# Designing a minibinder against nucleoredoxin-like 2

A cysteine, the second of a thioredoxin-style Cys-x-x-Cys motif, marks one end of this site on nucleoredoxin-like 2. Beside it run a β-strand and a helix bearing several hydrophobic side chains. Structures and binding effects here all come from prediction, not experiment.

Target sequence: MVDLFSGRILVNLEGGFVDPEQALENKIVGLYFSAAWCSLCRDFTPTLCDFYSELVDVATHPAPFQIVFISSDRSRDEMTSFMYKMHPGWLALPFHDPLKQ

Starting binder, 92 residues: PPRYRVEVLVLIRDGRGRVRLRRETLEAEDSDEAYRRAREVVDEVERYADENGGALANKLIIIELDERDLDFEERIFRISKRFTDRQLRRLQ

This is the structural model for those sequences.
């Protein structure tokens, strides 16, 4: 999965840049296509957070699992606001990344 | 052996307002193929939803890097399915 993000950057909740090679190496990667304008997305996000937390935060043997949020929000502010409602350990493609196409 | 096992989960809201889950499993030799084939599944579901008055809500593509640890990956998949099924019932 790291190959998919070669030459790109990821962003964390604080807006910091994260190297996908280091962050995703040897991990199962979930690509979460979502957006704050979508009510079903807003309703499903807590379920995904619970799922992630059960595997990564709570489990005796934490799974090597990471979520990358791929936003279809209409503005960077909407994307950022929605990310605050997600698990704080998740990463995202930058707002303008062409891979979203 | 394939390098990637890909689970594609797509939630849609159909023309009657019901939430439905489409789930596909596929295998791929490299990450570009994995992403491309996963996007094809998503695009097909989007066309189905559009043709039936529905709207695509969100997509979750889980891509596994190492096929050889199937027992660990099956546990993750079962837990994922259980949580998704429970939440899907709640969203109806």
């Amino acid at each position: 999965m790291v190959d998919l993000f070669s030459g790109r950057i990821l962003v964390n909740l604080e807006g910091g840049f994260v190297d996908p090679e280091q962050a995703l190496e040897n991990k199962i990667v979930g690509l979460y296509f979502s957006a704050a304008w979508c009510s079903l997305c807003r309703d499903f996000t807590p379920t995904l957070c619970d799922f992630y937390s059960e595997l990564v935060d709570v489990a005796t043997h934490p799974a090597p699992f990471q979520i990358v949020f791929i936003s279809s929000d209409r503005s960077r502010d909407e994307m950022t606001s929605f990310m605050y409602k997600m698990h704080p350990g998740w990463l995202a493609l930058p707002f303008h990344d062409p891979l979203k196409q | 052996p394939p390098r990637y096992r890909v689970e594609v989960l797509v939630l849609i809201r159909d023309g009657r307002g019901r939430v439905r889950l489409r789930r596909e499993t596929l295998e791929a030799e490299d990450s570009d193929e994995a992403y491309r084939r996963a996007r094809e599944v998503v695009d097909e579901v989007e066309r189905y939803a559009d043709e039936n008055g529905g709207a695509l809500a969100n997509k979750l593509i889980i891509i596994e890097l190492d096929e050889r640890d199937l027992d660990f990956e099956e546990r993750i998949f079962r837990i994922s399915k259980r949580f998704t099924d429970r939440q899907l019932r709640r969203l109806q």

The binder's third strand pairs with target Val29, Leu31 and Phe33, while its second helix lies along the target helix carrying Phe44 and Phe51. Each step mutates the best design so far and is compared with it.

## Step 1: Gln87Ala

Gln87, in the binder's second helix, hydrogen-bonds to target Thr47. It would seem that Gln87Ala leaves predicted affinity higher, so it is kept. Ala87 rests against target Phe44, as does binder Leu91, while binder Arg39 leaves target Phe33. The small side chain may let the helix settle onto the Phe44 ring.

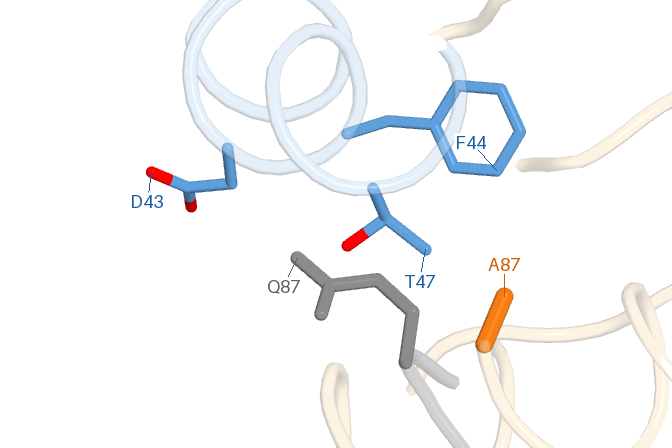
Gln87Ala with target Asp43, Phe44 and Thr47, showing the old side chain in gray, the new in orange and target residues in blue. Throughout, dashed lines are the polar contacts of just the one model drawn; the text follows the consensus of the predictions, so the two can differ.

## Step 2: Asp32Leu, Lys59Arg, Phe72Asp and Glu73Leu

Asp32, in the first helix, grazes target Leu4, and Lys59, in the third strand, grazes target Cys38, Leu40 and Cys41. In the second helix, Phe72 meets target Pro64 and Glu73 has no steady partner. The modelled complex is likely tighter with these mutations, and all four are carried forward.

Leu32 now lies against target Asp3 and Leu4, and Leu73 against Ile28. Arg59 pairs with target Phe33 through the backbone, and Asp72 still meets Pro64. Replacing carboxylates with leucines beside hydrophobic residues plausibly helps, but no mutation can be credited alone.

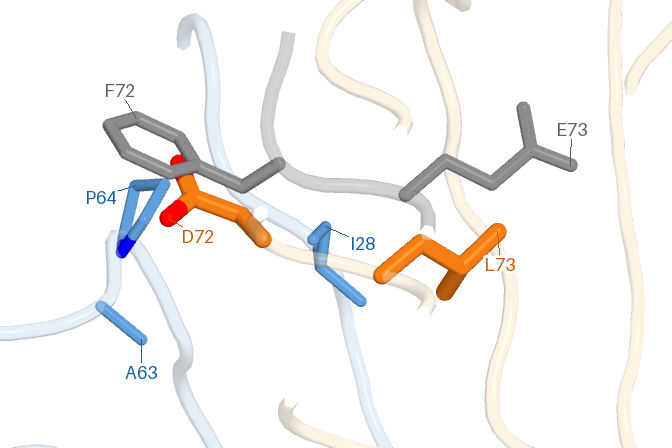
Phe72Asp and Glu73Leu with target Ile28, Ala63 and Pro64.

## Step 3: Ile76Val

Ile76, in the second helix, nestles among target Ile28, Phe51, Leu55, Ala63 and Phe65. Carrying Ile76Val, the binder is predicted to interact more weakly, so isoleucine stays. Valine reaches only Phe51 and Leu55, and farther off, binder Asn58 loses target Tyr32. One carbon shorter, valine probably underfills this hydrophobic pocket.

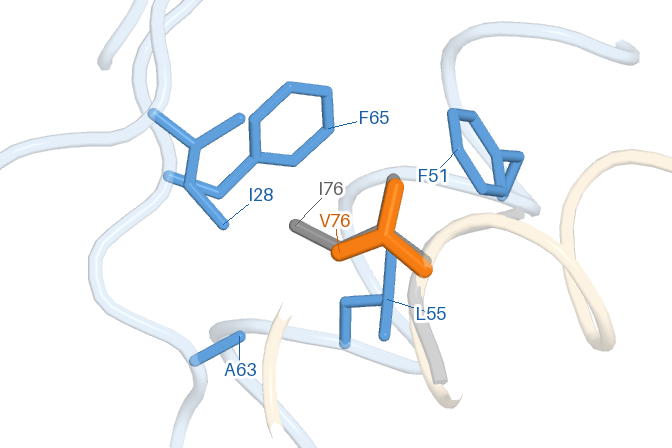
Ile76Val with target Ile28, Phe51, Leu55, Ala63 and Phe65.

## Step 4: Ile12Tyr

Ile12, in the first strand, only brushes target Leu40. For predicted binding, Ile12Tyr is beneficial, and it is retained. Tyrosine is just as marginal a neighbor of Leu40, so the contacts do not explain the gain.

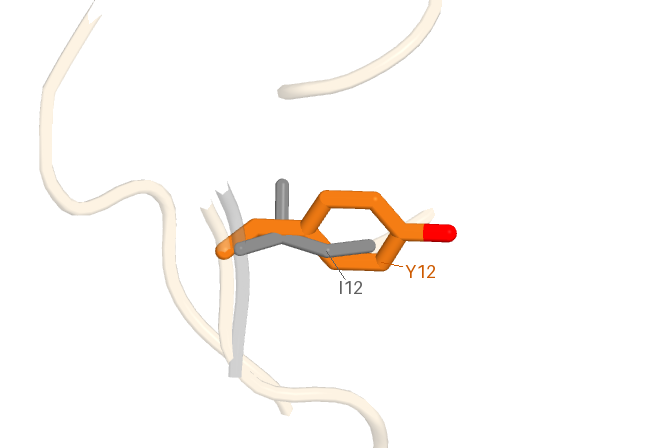
Ile12Tyr, with no target residue near enough to draw.

## Step 5: Arg75Met

Arg75, in the second helix, touches target Leu55 and Ala63 and hydrogen-bonds to the backbone of His61. Arg75Met appears to leave computed affinity about where it was, and is not adopted. Methionine holds only Leu55, suggesting that the hydrogen bond contributes little.

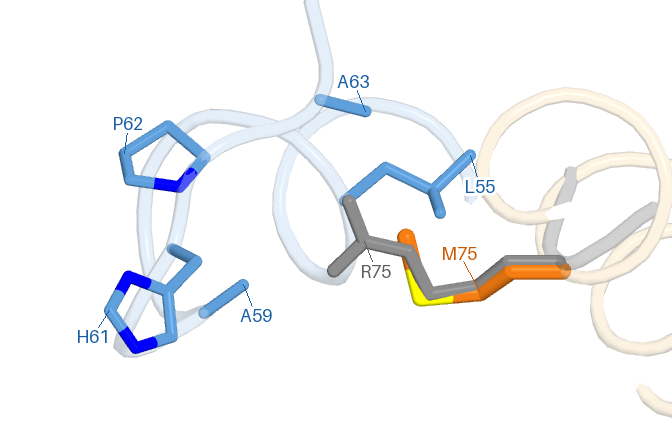
Arg75Met with target Leu55, Ala59, His61, Pro62 and Ala63.

## Step 6: Glu64Gly

Glu64, in the third strand, makes glancing contact with target Ile28. The complex bearing Glu64Gly is predicted to be tighter, and glycine is carried forward. It too scarcely reaches Ile28, but binder Tyr4 gains a hydrogen bond to the backbone of target Met1, while binder Leu65 leaves target Val29. Removing a charge or freeing the backbone might help, though the contacts give no clear answer.

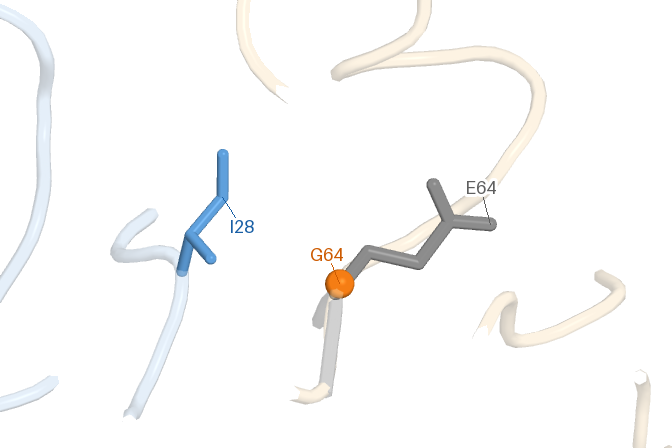
Glu64Gly with target Ile28.

## Step 7: Asp30Ser

Asp30, in a binder loop, has no lasting target contact. With Asp30Ser, the modelled interaction roughly matches that of the best design so far, and aspartate stays. Serine finds no partner either, which probably explains the indifference.

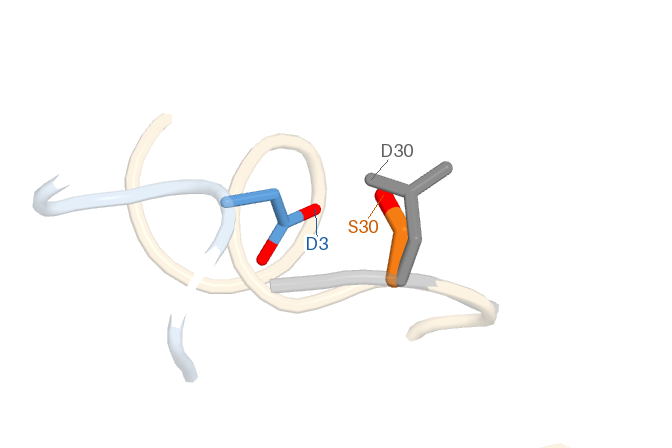
Asp30Ser with target Asp3.

## Step 8: Glu7Arg, Leu9Tyr, Asp30Ser and Ala87Glu

Glu7 and Leu9, in the first strand, lack steady target contacts, as does Asp30. Ala87 sits against target Phe44 and Thr47. For predicted binding the combination is about neutral, and it is set aside.

The first three positions remain unengaged. Glu87 keeps both neighbors and hydrogen-bonds to Thr47, while binder Tyr4 and Asn58 lose their hydrogen bonds to the target. Gains and losses may cancel, so glutamate's own effect is unresolved.

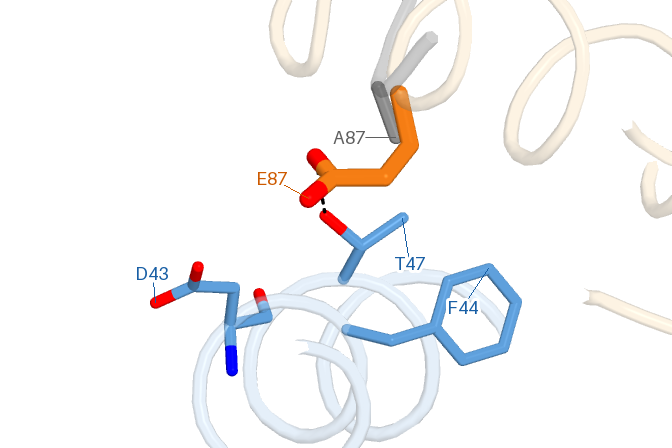
Ala87Glu with target Asp43, Phe44 and Thr47.

## Step 9: Ile79Leu

Ile79, in the second helix, covers target Phe51, Glu54 and Leu55. Ile79Leu seems to leave predicted affinity essentially unchanged, and is not kept. Leucine covers the same residues, although binder Arg82 loses its salt bridge to target Glu54. Either aliphatic shape apparently suits this surface.

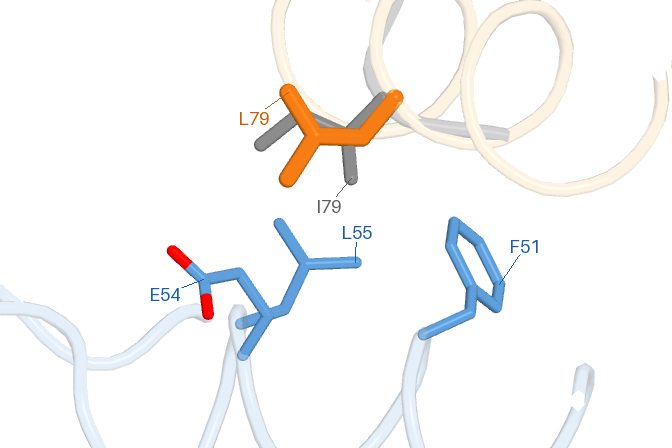
Ile79Leu with target Phe51, Glu54 and Leu55.

## Step 10: Asp69Arg, Arg75Leu, Thr84Trp and Ala87Met

Asp69, in the loop before the second helix, touches target Ile28, and Arg75 engages target Leu55 and His61. Farther along the helix, Thr84 meets target Phe44, and Ala87 meets Phe44 and Thr47. The modelled complex is likely looser with this set, which is dropped.

Arg69 adds target Pro64 and a hydrogen bond to the Asn26 backbone, while Leu75 retains only Leu55. Trp84 spreads over target Phe44, Thr47, Leu48 and Phe51, Met87 keeps alanine's neighbors, and binder Asn58 loses target Tyr32 and Ser34. The added bulk may prop the helix out of position, but no single mutation can be blamed.

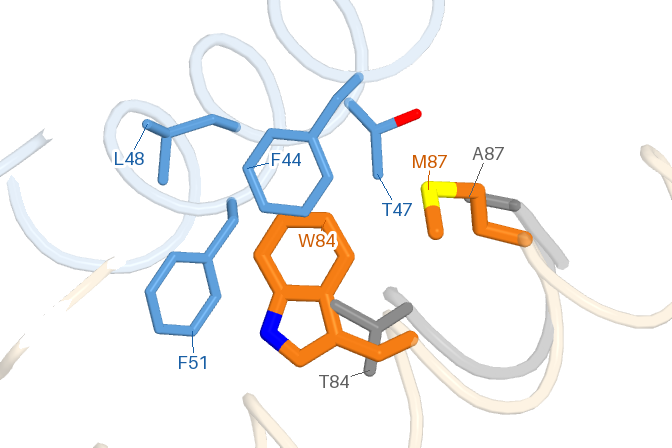
Thr84Trp and Ala87Met with target Phe44, Thr47, Leu48 and Phe51.

## Step 11: Asn58Tyr, Leu60Phe, Ile61Met and Arg90Lys

In the third strand, Asn58 hydrogen-bonds to target Tyr32 and touches Ser34 and Cys41, Leu60 lies on Gly30 and Tyr32, and Ile61 pairs with the Leu31 backbone. Arg90, in the second helix, hydrogen-bonds to target Thr47. Carrying these mutations, the binder is expected to interact more weakly, and none is retained.

Tyr58 loses the hydrogen bond and reaches target Phe44, while Phe60 extends to Leu31, Leu48, Phe51 and Ile67. Met61 preserves the pairing, and Lys90 has no steady partner. Binder Ala57, Ile62 and Leu91 also lose contacts. The new rings may crowd the interface, though the loss of Arg90 could matter too.

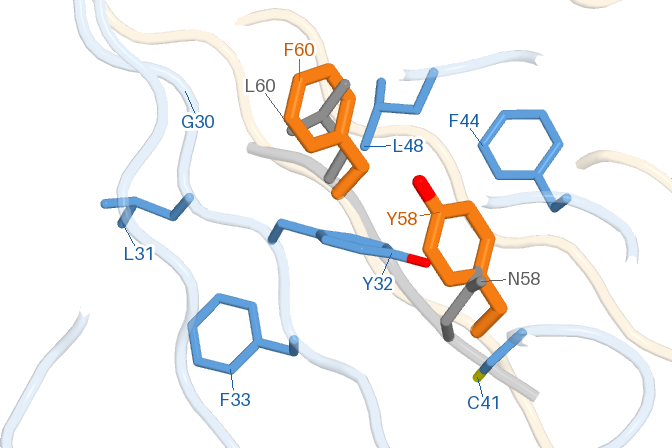
Leu60Phe and Asn58Tyr with target Gly30, Leu31, Tyr32, Phe33, Cys41, Phe44 and Leu48.

## Step 12: Arg59Ala

Arg59 rests against target Phe33 and pairs with its backbone. For computed binding, Arg59Ala is roughly neutral, and arginine stays. Alanine preserves both interactions, suggesting that the main chain does the work here and that arginine's side chain was not the source of the gain in step 2.

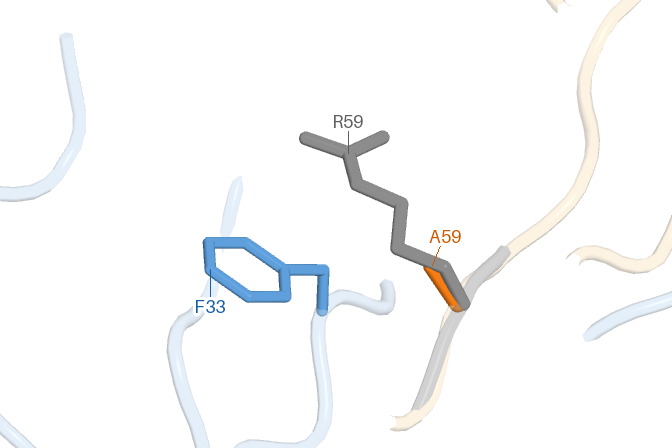
Arg59Ala with target Phe33.

## Step 13: Tyr35Trp

Tyr35, in the first helix, lies across target Leu4, Leu31 and Phe33. It would seem that Tyr35Trp leaves predicted affinity much as it was, so tyrosine remains. Tryptophan covers the same patch, and binder Ile62 picks up target Phe51. The larger ring apparently finds little more to bury.

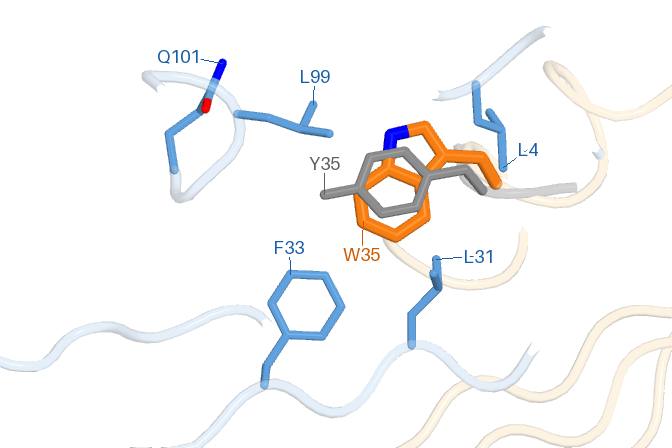
Tyr35Trp with target Leu4, Leu31, Phe33, Leu99 and Gln101.

## Step 14: Arg3Lys

Arg3, in the binder's N-terminal loop, makes no persistent target contact. The modelled complex with Arg3Lys is likely no different in strength, and the mutation is left out. Lysine keeps the charge and is equally unengaged, so little effect is unsurprising, although binder Ile62 again picks up target Phe51.

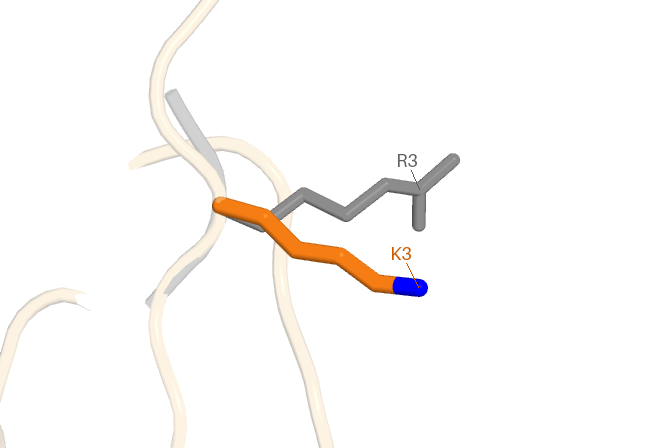
Arg3Lys, with no target residue within drawing range.

## Step 15: Asn58Ala

Asn58 hydrogen-bonds to target Tyr32 and sits against Ser34 and Cys41. With Asn58Ala, the predicted interaction about matches that of the best design so far, and asparagine stays. Alanine merely skims these residues and Phe33. The hydrogen bond therefore looks dispensable, and its loss is an unlikely explanation for steps 3, 10 and 11.

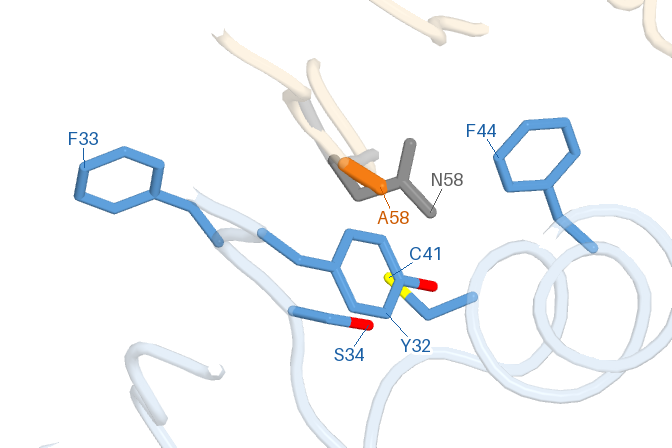
Asn58Ala with target Tyr32, Phe33, Ser34, Cys41 and Phe44.

## Step 16: Arg68Gln

Arg68, in the loop after the third strand, hydrogen-bonds to target Asn26 and the Lys27 backbone. For modelled binding, Arg68Gln is close to neutral, and it is not adopted. Glutamine loses both bonds and hardly reaches Asn26. Water may compete well for such polar partners at the rim.

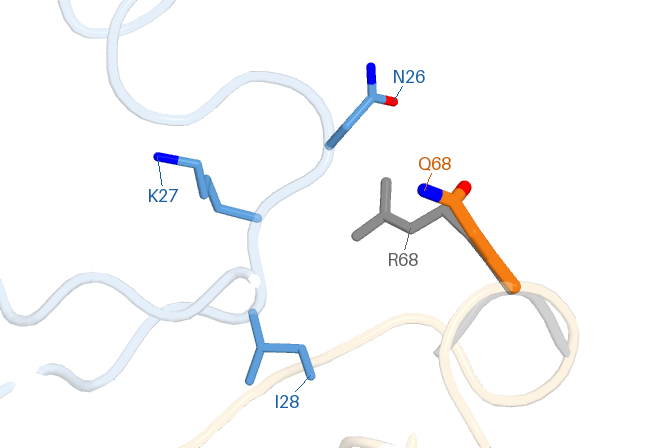
Arg68Gln with target Asn26, Lys27 and Ile28.

## The overall best design

The best design emerges from step 6 and carries Ile12Tyr, Asp32Leu, Lys59Arg, Glu64Gly, Phe72Asp, Glu73Leu and Gln87Ala. It is predicted to bind far better than the starting design, with a confidently modelled interface.

Final sequence: PPRYRVEVLVLYRDGRGRVRLRRETLEAEDSLEAYRRAREVVDEVERYADENGGALANRLIIIGLDERDLDDLERIFRISKRFTDRALRRLQ

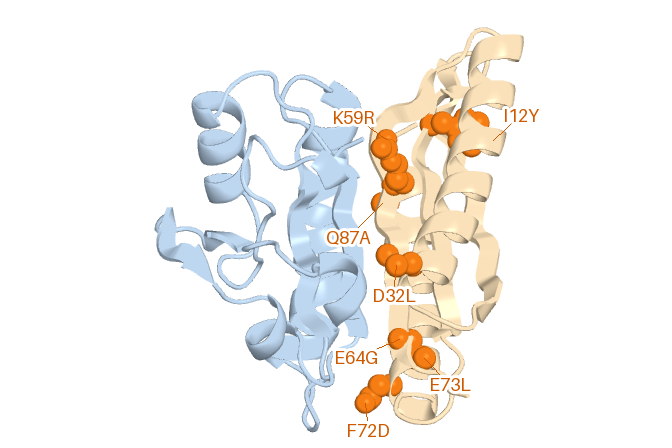
The final complex, with the target pale blue, the binder pale orange and side chains that differ from the start as orange spheres.

## What this target wants

The predictions favor a strand that pairs with target Val29, Leu31 and Phe33 through binder positions 63, 61 and 59, flanked by well-fitted hydrophobic side chains. On the second helix, they favor isoleucine over valine at 76, in the pocket between target Ile28 and Phe51. Isoleucine or leucine serves at 79, and alanine is preferred to glutamine at 87, against target Phe44. Tyrosine or tryptophan suits position 35, and leucines at 32 and 73 fit beside target Leu4 and Ile28, though those leucines were only tried within a group. Tyr12 and Gly64 are favored for unclear reasons.

Side-chain hydrogen bonds from binder 58, 68 and 75 each appear expendable. The predictions argue against shrinking position 76 and, less certainly, against combinations that add bulk at 58 and 60 or at 84 and 87, where touching more of the target comes with weaker modelled binding.